# Reshaping a nanobody interface against a hydrogenase maturation protease

The starting design is a nanobody (VHH) that sits against a largely helical face of a hydrogenase maturation protease from Pirellulaceae. All structures and binding outcomes here come from computation, and none has been measured.

Target sequence: MNVNPSGQVVLGLGSLNGDDQFGWCVIDALLRSPIAVELHKIRHPIDILFWLDLASHVHVVDAAIGLPEHVCLWRLEGANPEHRNQIQMLPSHGTHDWGLSTTYRMAQSLGKPIERVTLWLGRAEAFQPQMAIGVDTQTALDVCLETLRKQLG

Starting nanobody: QVQLVESGGGLVQAGGSLRLSCTASGYTSSIDFTAWYRQAPGKERELVAAISKDGSTYYADSVKGRFTISRDNTKNTVSLQMDSLKPEDTAVYYCNALRFNRALRRTEEFWGQGTQVTVSS

Predicted complex (target, then binder):
Amino acid sequence: MNVNPSGQVVLGLGSLNGDDQFGWCVIDALLRSPIAVELHKIRHPIDILFWLDLASHVHVVDAAIGLPEHVCLWRLEGANPEHRNQIQMLPSHGTHDWGLSTTYRMAQSLGKPIERVTLWLGRAEAFQPQMAIGVDTQTALDVCLETLRKQLG
Amino acid sequence: QVQLVESGGGLVQAGGSLRLSCTASGYTSSIDFTAWYRQAPGKERELVAAISKDGSTYYADSVKGRFTISRDNTKNTVSLQMDSLKPEDTAVYYCNALRFNRALRRTEEFWGQGTQVTVSS
């Protein structure tokens, strides 16, 4: 097994529900053609808090509804103050999970280094059980993989 | 294994108060977060309040100033004091505990069975 020395991690946040599979699909594809970072699938956004204690940078890949018009992949950086406001406004979409905005606010209150987080949000339409990933989300997947391989490979 | 038992639910008039308790048993020393969620009929479950192992708290905007989460480590109990209750607070309230498993590099999640809170006008 090749251990990635970069200290960075990519976390695919997702579930089995429709477009919410996006983050897990990104991780699966990266595992087939490895890049120089540690890769994990996660189900709960709170895992981000624990990875902020362990990694030099945390990339979170997730699906989101309500991206800006014509944006298929929205990159939000914790080091950018304008992006931080946008992260705080992200809607929750899990029925029993913390949302990304809630997790981000908790990270701030706990003094975690939120500047070390980058969100990679793929355009999603629906998170209904047993739905397949939609066309716009597939486009986001392709763009996300290309960008991640260029920036972290 | 962690087991969570909620208590304190019931029927109350608008403007009234209730105190929910969540008692944890089993292997509880490594719990990182305890939270209260609620689910109203026909709506998605939502996070209401959370408390971390170090005592930091979070509240949903809809309950800030009205609800207070607290922890008693000697009893392994997390409580939610709910004041100034509104009909919109009517829901089943669930206790949730989260523990980061460093060996598996993932969060373990434990849920109670829920307790009904009904706020009448």
């Amino acid at each position: 097994m090749n251990v990635n020395p970069s200290g960075q991690v990519v976390l695919g946040l997702g579930s089995l529900n429709g477009d919410d599979q996006f983050g897990w699909c990104v991780i699966d594809a990266l595992l087939r053609s490895p890049i120089a970072v540690e890769l994990h699938k996660i189900r709960h956004p709170i895992d981000i808090l624990f990875w902020l204690d362990l990694a030099s940078h945390v990339h979170v890949v997730d699906a989101a509804i309500g991206l800006p018009e014509h944006v298929c992949l929205w990159r939000l950086e914790g080091a950018n103050p304008e992006h931080r406001n946008q992260i705080q406004m992200l809607p929750s979409h899990g029925t029993h999970d913390w949302g990304l905005s809630t997790t981000y606010r908790m990270a701030q209150s706990l003094g975690k280094p939120i500047e070390r987080v980058t969100l990679w949000l793929g355009r999603a339409e629906a998170f209904q059980p047993q739905m397949a990933i939609g066309v716009d989300t597939q486009t986001a997947l392709d763009v996300c993989l290309e960008t991640l391989r260029k920036q972290l490979g | 294994q962690v087991q969570l038992v909620e208590s304190g639910g019931g029927l109350v008039q608008a403007g009234g108060s209730l105190r929910l308790s969540c008692t944890a048993s089993g292997y509880t020393s490594s719990i990182d977060f305890t939270a209260w969620y609620r689910q109203a009929p026909g709506k998605e479950r939502e996070l209401v309040a959370a408390i971390s192992k170090d005592g930091s708290t979070y509240y949903a905007d809809s309950v800030k100033g009205r609800f207070t989460i607290s922890r008693d480590n000697t009893k392994n109990t997390v409580s939610l004091q709910m004041d100034s209750l509104k009909p919109e607070d009517t829901a089943v309230y669930y206790c949730n505990a989260l523990r980061f498993n460093r060996a598996l590099r993932r969060t373990e999640e434990f849920w109670g069975q829920g307790t009904q809170v009904t706020v009448s006008s």

Numbering runs sequentially along each chain, with no antibody scheme. Target residues are always labelled as such, and all others belong to the binder.

In CDR1, Phe33 rests on a hydrophobic patch formed by target Ile46, Leu49, Phe50, Met106 and Leu110. CDR2 and nearby framework residues cover target Trp98 and the helix bearing target Met106. CDR3 lies across target Asp47, Phe50 and Trp51, and forms a salt bridge with target Glu38.

## The hydrophobic patch and its rim

Ser56Arg + Arg105Lys replaces a serine lying against target Leu110 and the arginine that pairs with target Glu38 beside target His40 and Trp51. Compared with the starting design, it produces about equivalent predicted binding, so the start remains the current lead. Lys105 keeps the same partners, suggesting that either positive side chain serves. Arg56 adds a hydrogen bond to the backbone of target Leu110, while Tyr37 loses contact with target Asp97.

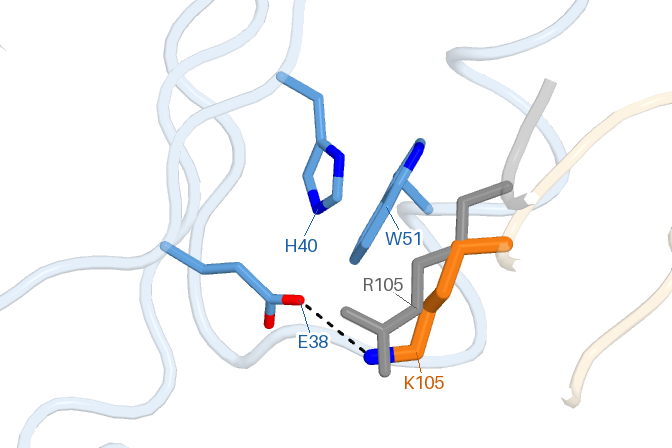
Arg105Lys beside target Glu38, His40 and Trp51, with the old side chain gray, the new one orange and target residues blue. Each close-up shows one of several predicted models, with close polar atoms joined by dashes; the description keeps to bonds found in a majority of the models.

Phe33Tyr + Ala50Gly alters the ring on the hydrophobic patch and the alanine touching target Trp98. In this mutant, predicted recognition of the target is poorer. No reliable pose emerges. Burying a hydroxyl among nonpolar groups could be costly, as could removing the alanine's methyl group.

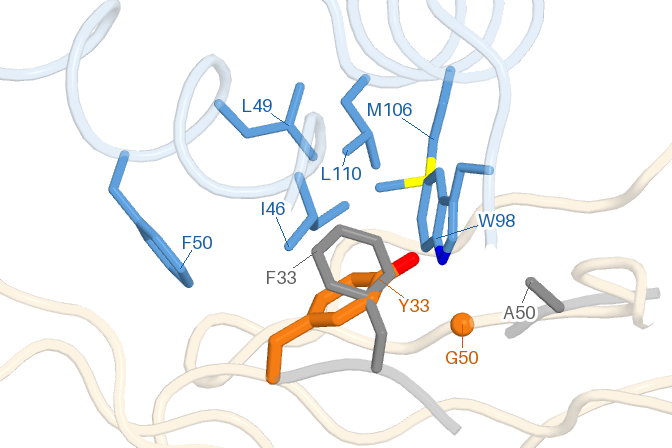
Phe33Tyr + Ala50Gly, with target Ile46, Phe50, Trp98 and Met106.

Asp32Leu + Phe33Tyr + Arg105Pro changes an aspartate against target Phe50, the same central ring, and the partner of target Glu38. Its predicted affinity falls far below the current lead's, and its placement is uncertain. Tyr33 is again a suspect, but proline also removes the charge needed for the salt bridge.

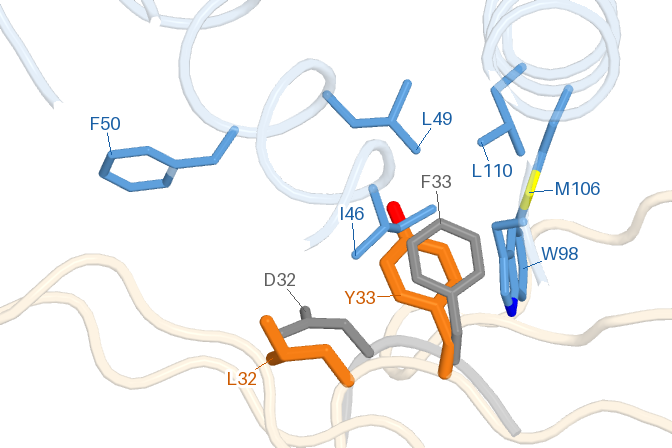
Asp32Leu + Phe33Tyr, with target Ile46, Leu49, Phe50 and Leu110.

## CDR3 near target Asp47, and the CDR2 flank

Phe100Leu + Thr107Ile replaces the ring resting on target Phe50 and Leu54 and the threonine hydrogen-bonded to target Asp47. It produces much looser modelled binding. There is no dependable structure to inspect, though the loss of aromatic surface and the extra bulk at 107 are both plausible causes.

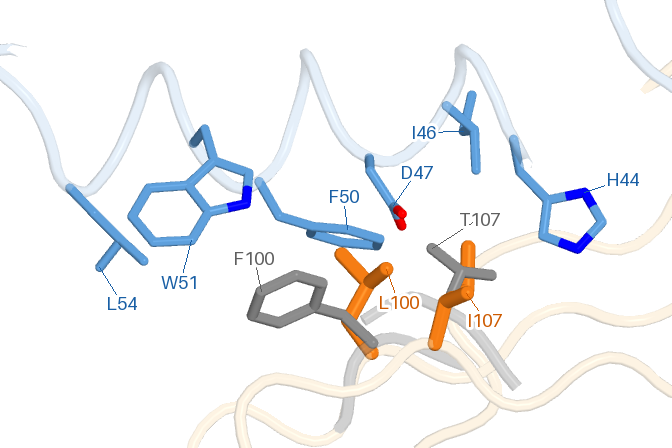
Phe100Leu + Thr107Ile laid onto the earlier design's pose, near target Asp47, Phe50 and Leu54.

Tyr58Phe + Phe100Tyr + Thr107Asn changes those two CDR3 contacts along with the tyrosine on target Thr102 and Met106. Predicted recognition is far poorer. The binder cannot be placed with confidence. Both CDR3 replacements bring new polar groups to a mostly greasy surface, which may be the trouble.

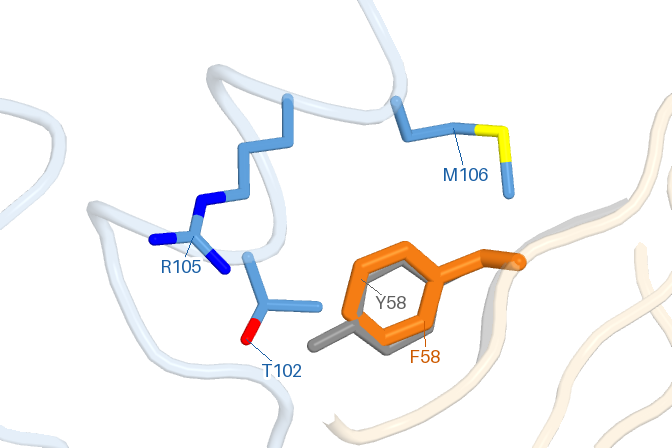
Tyr58Phe overlaid on the earlier design's pose, with target Thr102, Arg105 and Met106.

Tyr58Met + Phe100Leu + Thr107Ile gives the same three contact positions nonaromatic, hydrophobic side chains. Computed affinity is greatly diminished, again without a trustworthy pose. The CDR3 pair already fares badly without Met58, so this says little about methionine.

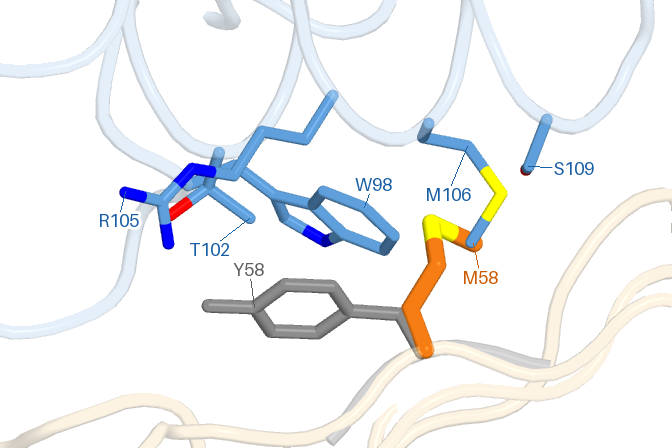
Tyr58Met overlaid on the earlier design's pose, with target Trp98, Thr102 and Met106.

Arg106Leu + Thr107Pro replaces an arginine with no consistent target contact and the hydrogen-bond partner of target Asp47. It produces roughly equivalent predicted binding and is not carried forward. Pro107 nestles against target Asp47 and Phe50, Leu106 finds no lasting partner, and Tyr37 loses target Asp97. Compact nonpolar packing can apparently stand in for the hydrogen bond.

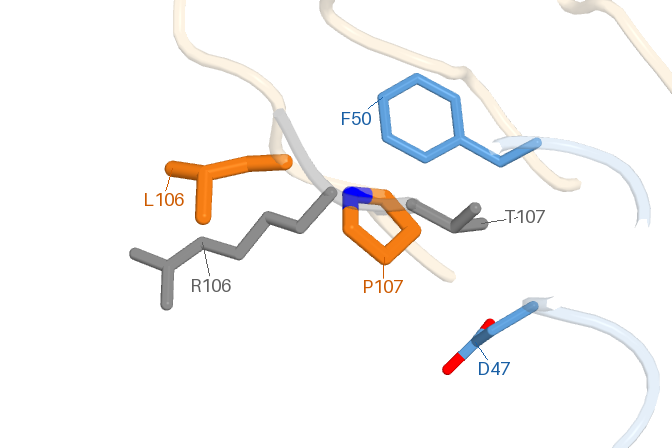
Arg106Leu + Thr107Pro near target Asp47 and Phe50, with the old binder laid onto the new pose.

Asp54Asn + Thr107Tyr changes an aspartate that grazes target Leu110, plus the threonine at target Asp47. Modelled recognition is poorer. No clear binding mode appears, but tyrosine may be too large for the space at 107.

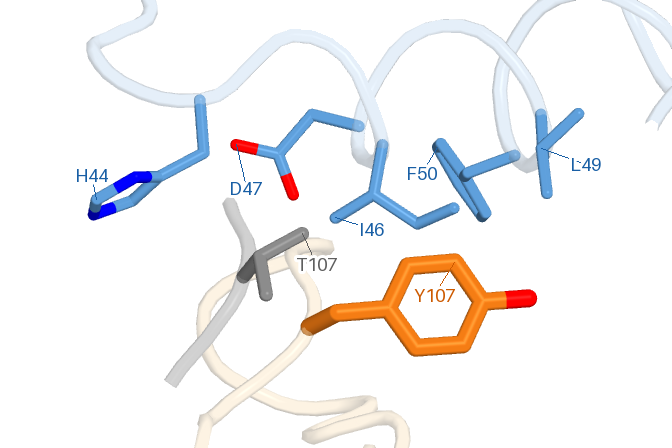
Thr107Tyr, with target His44, Ile46, Asp47 and Phe50.

Tyr58Phe + Thr107Val removes hydroxyls from the ring on target Thr102 and Met106 and from the residue bonded to target Asp47. Predicted affinity improves, and this mutant becomes the current lead. The pose shifts, with Phe58 meeting target Met106 and Leu110, and Val107 meeting target Asp47 and Phe50. Phe100 trades target Leu54 for target Leu49, while Asp32 and Ser56 lose their packing. Valine, about the size of threonine, probably supplies nonpolar contact without crowding, although either replacement could account for the gain.

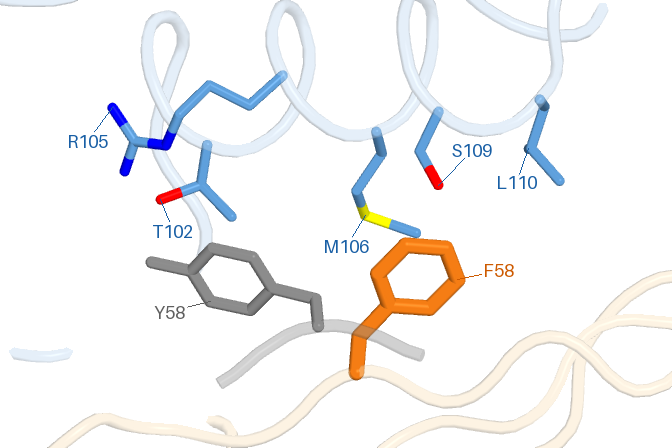
Tyr58Phe, with target Thr102, Met106, Ser109 and Leu110.

Arg105Tyr + Val107Ile replaces the arginine on target Glu38 and Trp51 and the valine on target Asp47 and Phe50. Against the new lead, it produces far looser predicted binding. The pose is unresolved. Tyrosine cannot form the salt bridge, and isoleucine's extra carbon may fit poorly.

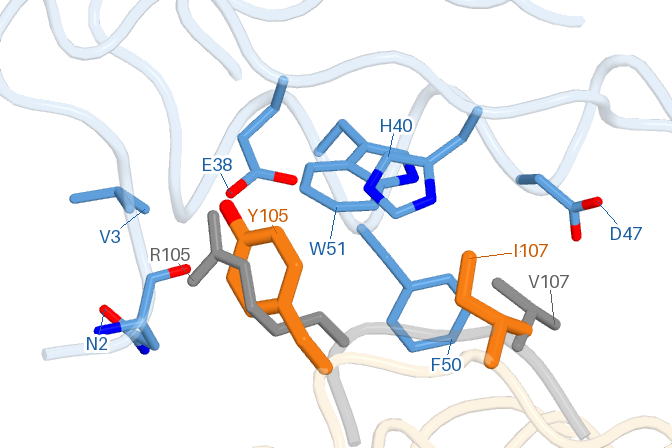
Arg105Tyr + Val107Ile, with target Glu38, Asp47, Phe50 and Trp51.

## From target Leu110 to target Glu38

Phe33Leu + Ser56Arg changes the ring on target Ile46, Leu49, Met106 and Leu110, and a serine now only brushing target Leu110. Predicted recognition is better, so both replacements join the current lead. Leu33 touches the patch only lightly, while Arg56 lies along target Leu110 and Gly111. Leu47 gains target Met106 and Phe58 gains target Arg105, though Glu109 loses a hydrogen bond to target His44. A smaller residue at 33 may let its neighbours settle closer, while arginine extends coverage of the rim.

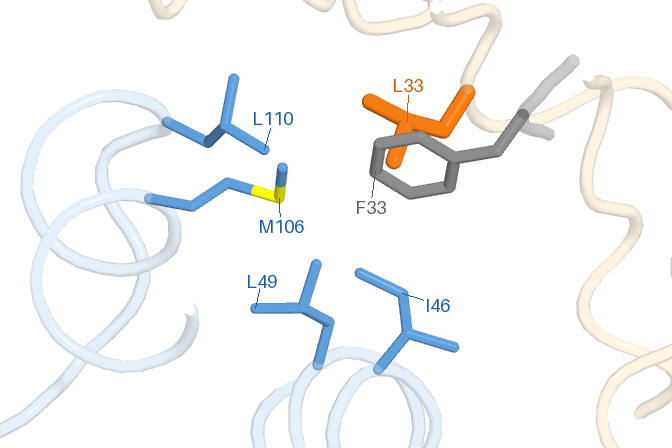
Phe33Leu, with target Ile46, Leu49, Met106 and Leu110.

Phe58Ile + Arg102Asn + Arg105Leu replaces the ring on target Thr102, Arg105, Met106 and Ser109, an arginine skimming target Phe50, Asp53 and Leu54, and the partner of target Glu38. Expected affinity drops sharply. The binder adopts a different pose, with Ile58 on target Leu49, Phe50, Leu110 and Lys112, Asn102 near target Trp98, and Leu105 on target Thr95. Losing the ring and salt bridge together may leave too little to hold the previous orientation.

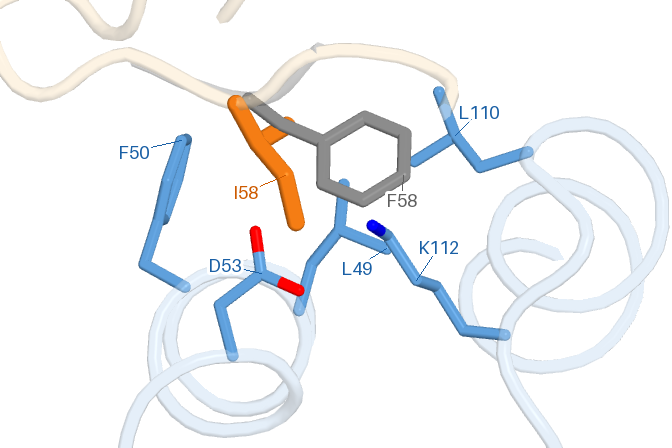
Phe58Ile near target Leu49, Phe50, Leu110 and Lys112, with the old binder laid onto the new pose.

Arg56Lys + Arg105Gln + Arg106Gln changes three arginines: one on target Leu110 and Gly111, one on target Glu38 and Trp51, and one just reaching target Phe50. It produces looser computed binding. Lys56 keeps only target Leu110, Gln105 keeps only target Trp51, and Gln106 has no stable contact. The missing salt bridge is a likely contributor.

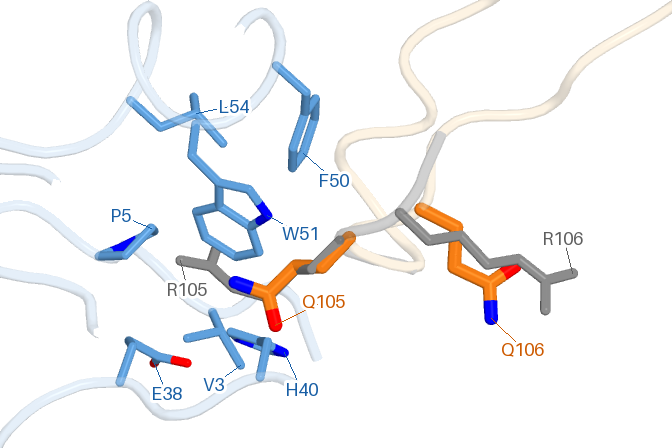
Arg105Gln + Arg106Gln, with target Glu38, His40, Phe50 and Trp51.

Phe100Ser + Arg105Asp + Arg106Met alters the ring on target Leu49 and Phe50 and those same two CDR3 arginines. Predicted recognition is much poorer, with no convincing pose. Serine offers little hydrophobic surface, and aspartate would probably repel target Glu38.

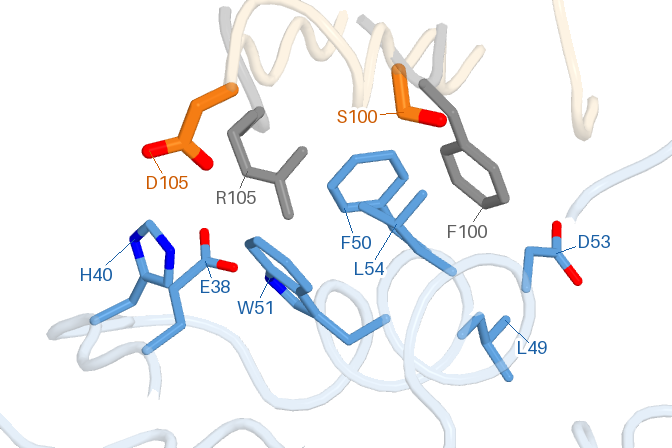
Phe100Ser + Arg105Asp laid onto the earlier design's pose, with target Glu38, Leu49, Phe50 and Trp51.

## Around target Phe50

Arg56Thr + Phe100Leu replaces the arginine along target Leu110 and Gly111 and the ring on target Leu49 and Phe50. Modelled affinity falls well short of the current lead's, a large loss. Thr56 retains only target Leu110, and Leu100 touches target Phe50 and Leu54. Every mutant that replaces Phe100 fares badly, which suggests a need for a plain aromatic ring, though none changes it alone.

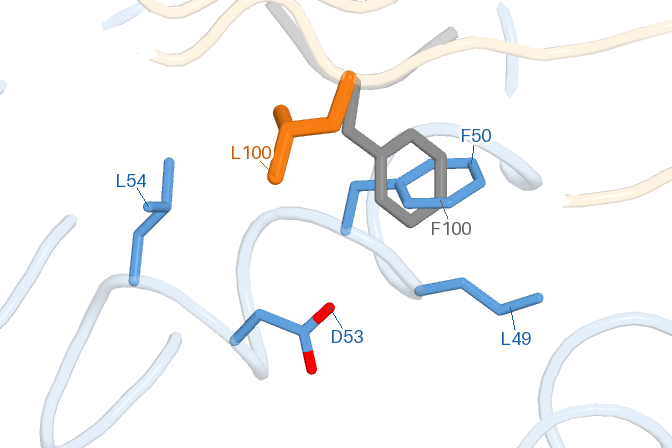
Phe100Leu, with target Leu49, Phe50, Asp53 and Leu54.

Arg56Ser + Val107Ile changes that same rim arginine and the valine against target Asp47 and Phe50. It produces looser predicted binding. Ser56 loses target Gly111, while Ile107 keeps valine's partners. Shorter reach at 56 may matter, and the contacts do not reveal whether isoleucine adds a penalty.

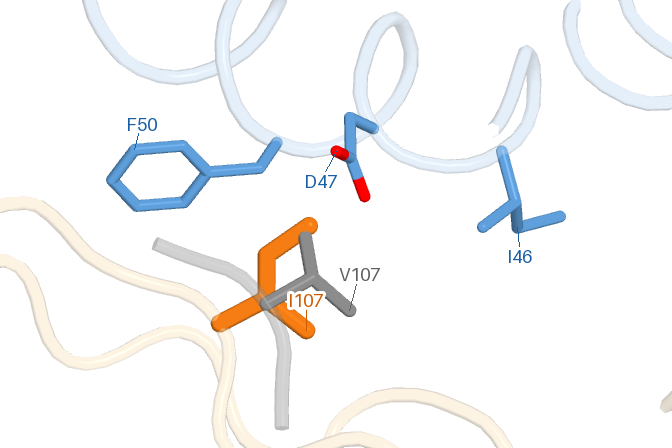
Val107Ile, with target Ile46, Asp47 and Phe50.

Phe58Tyr + Arg105Pro alters the ring on the helix around target Met106 and the arginine on target Glu38 and Trp51. Computed recognition is poorer. Tyr58 loses target Thr102, and Pro105 sits against target Phe50 and Trp51 with no salt bridge. The lost charge pair, the restored hydroxyl or both could be responsible.

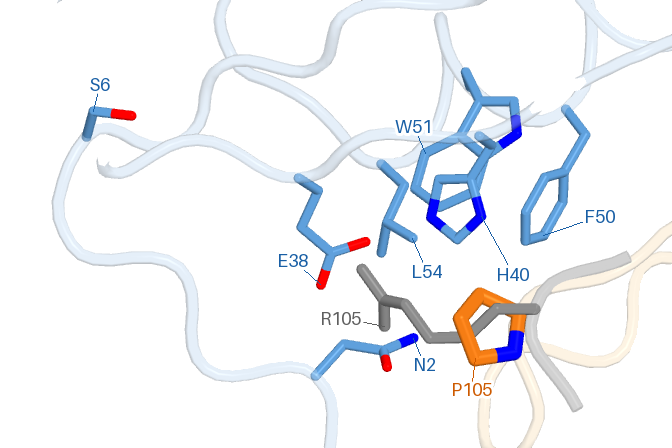
Arg105Pro, with target Glu38, His40, Phe50 and Trp51.

Asp32Gln + Leu98Lys + Ala103Val changes the leucine on target Ile46 and two residues lacking persistent target contacts. Predicted affinity improves, making this the current lead. Gln32 and Leu33 now both reach target Phe50, Lys98 spans target Ile46 and Phe50, and Val103 still has no regular partner. Fuller packing around target Phe50 is a plausible reason, since lysine and glutamine have nonpolar stems beneath their polar tips, but the individual contributions are unknown.

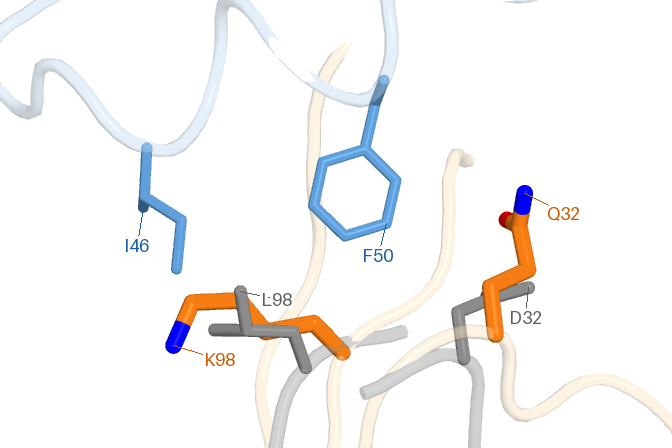
Asp32Gln + Leu98Lys, with target Ile46 and Phe50.

## The interface as a whole

The best design overall is Asp32Gln + Phe33Leu + Ser56Arg + Tyr58Phe + Leu98Lys + Ala103Val + Thr107Val. It is predicted to bind far better than the start, with a confidently modelled interface.

Final nanobody: QVQLVESGGGLVQAGGSLRLSCTASGYTSSIQLTAWYRQAPGKERELVAAISKDGRTFYADSVKGRFTISRDNTKNTVSLQMDSLKPEDTAVYYCNAKRFNRVLRRVEEFWGQGTQVTVSS

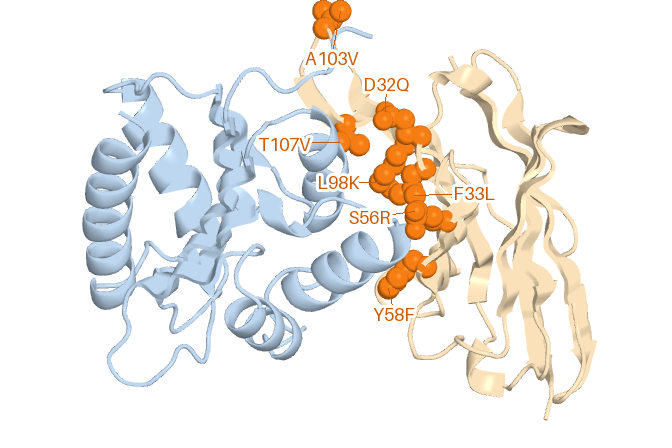
The whole final complex, with the target pale blue, the binder pale orange and side chains that differ from the start as orange spheres.

The predictions favor a binder that surrounds target Phe50 and covers the adjoining hydrophobic patch. Gln32, Leu33, Lys98, Phe100 and Val107 all touch that ring. Position 100 does best as phenylalanine, 33 as a nonpolar residue such as leucine, and 107 as a compact one, with no need for a hydrogen bond to target Asp47.

Around this centre, the models favor Phe58 against target Met106, Leu47 on target Trp98, and the long Arg56 along target Leu110 and Gly111. Binder position 105 should offer target Glu38 a positive charge, as arginine or probably lysine.

They disfavor removing that charge, replacing Phe100, putting tyrosine at 33, taking the ring from 58, and using isoleucine, asparagine or tyrosine at 107. Because every mutant combines replacements, these preferences are inferences, best supported where the pattern recurs, at binder positions 100 and 105.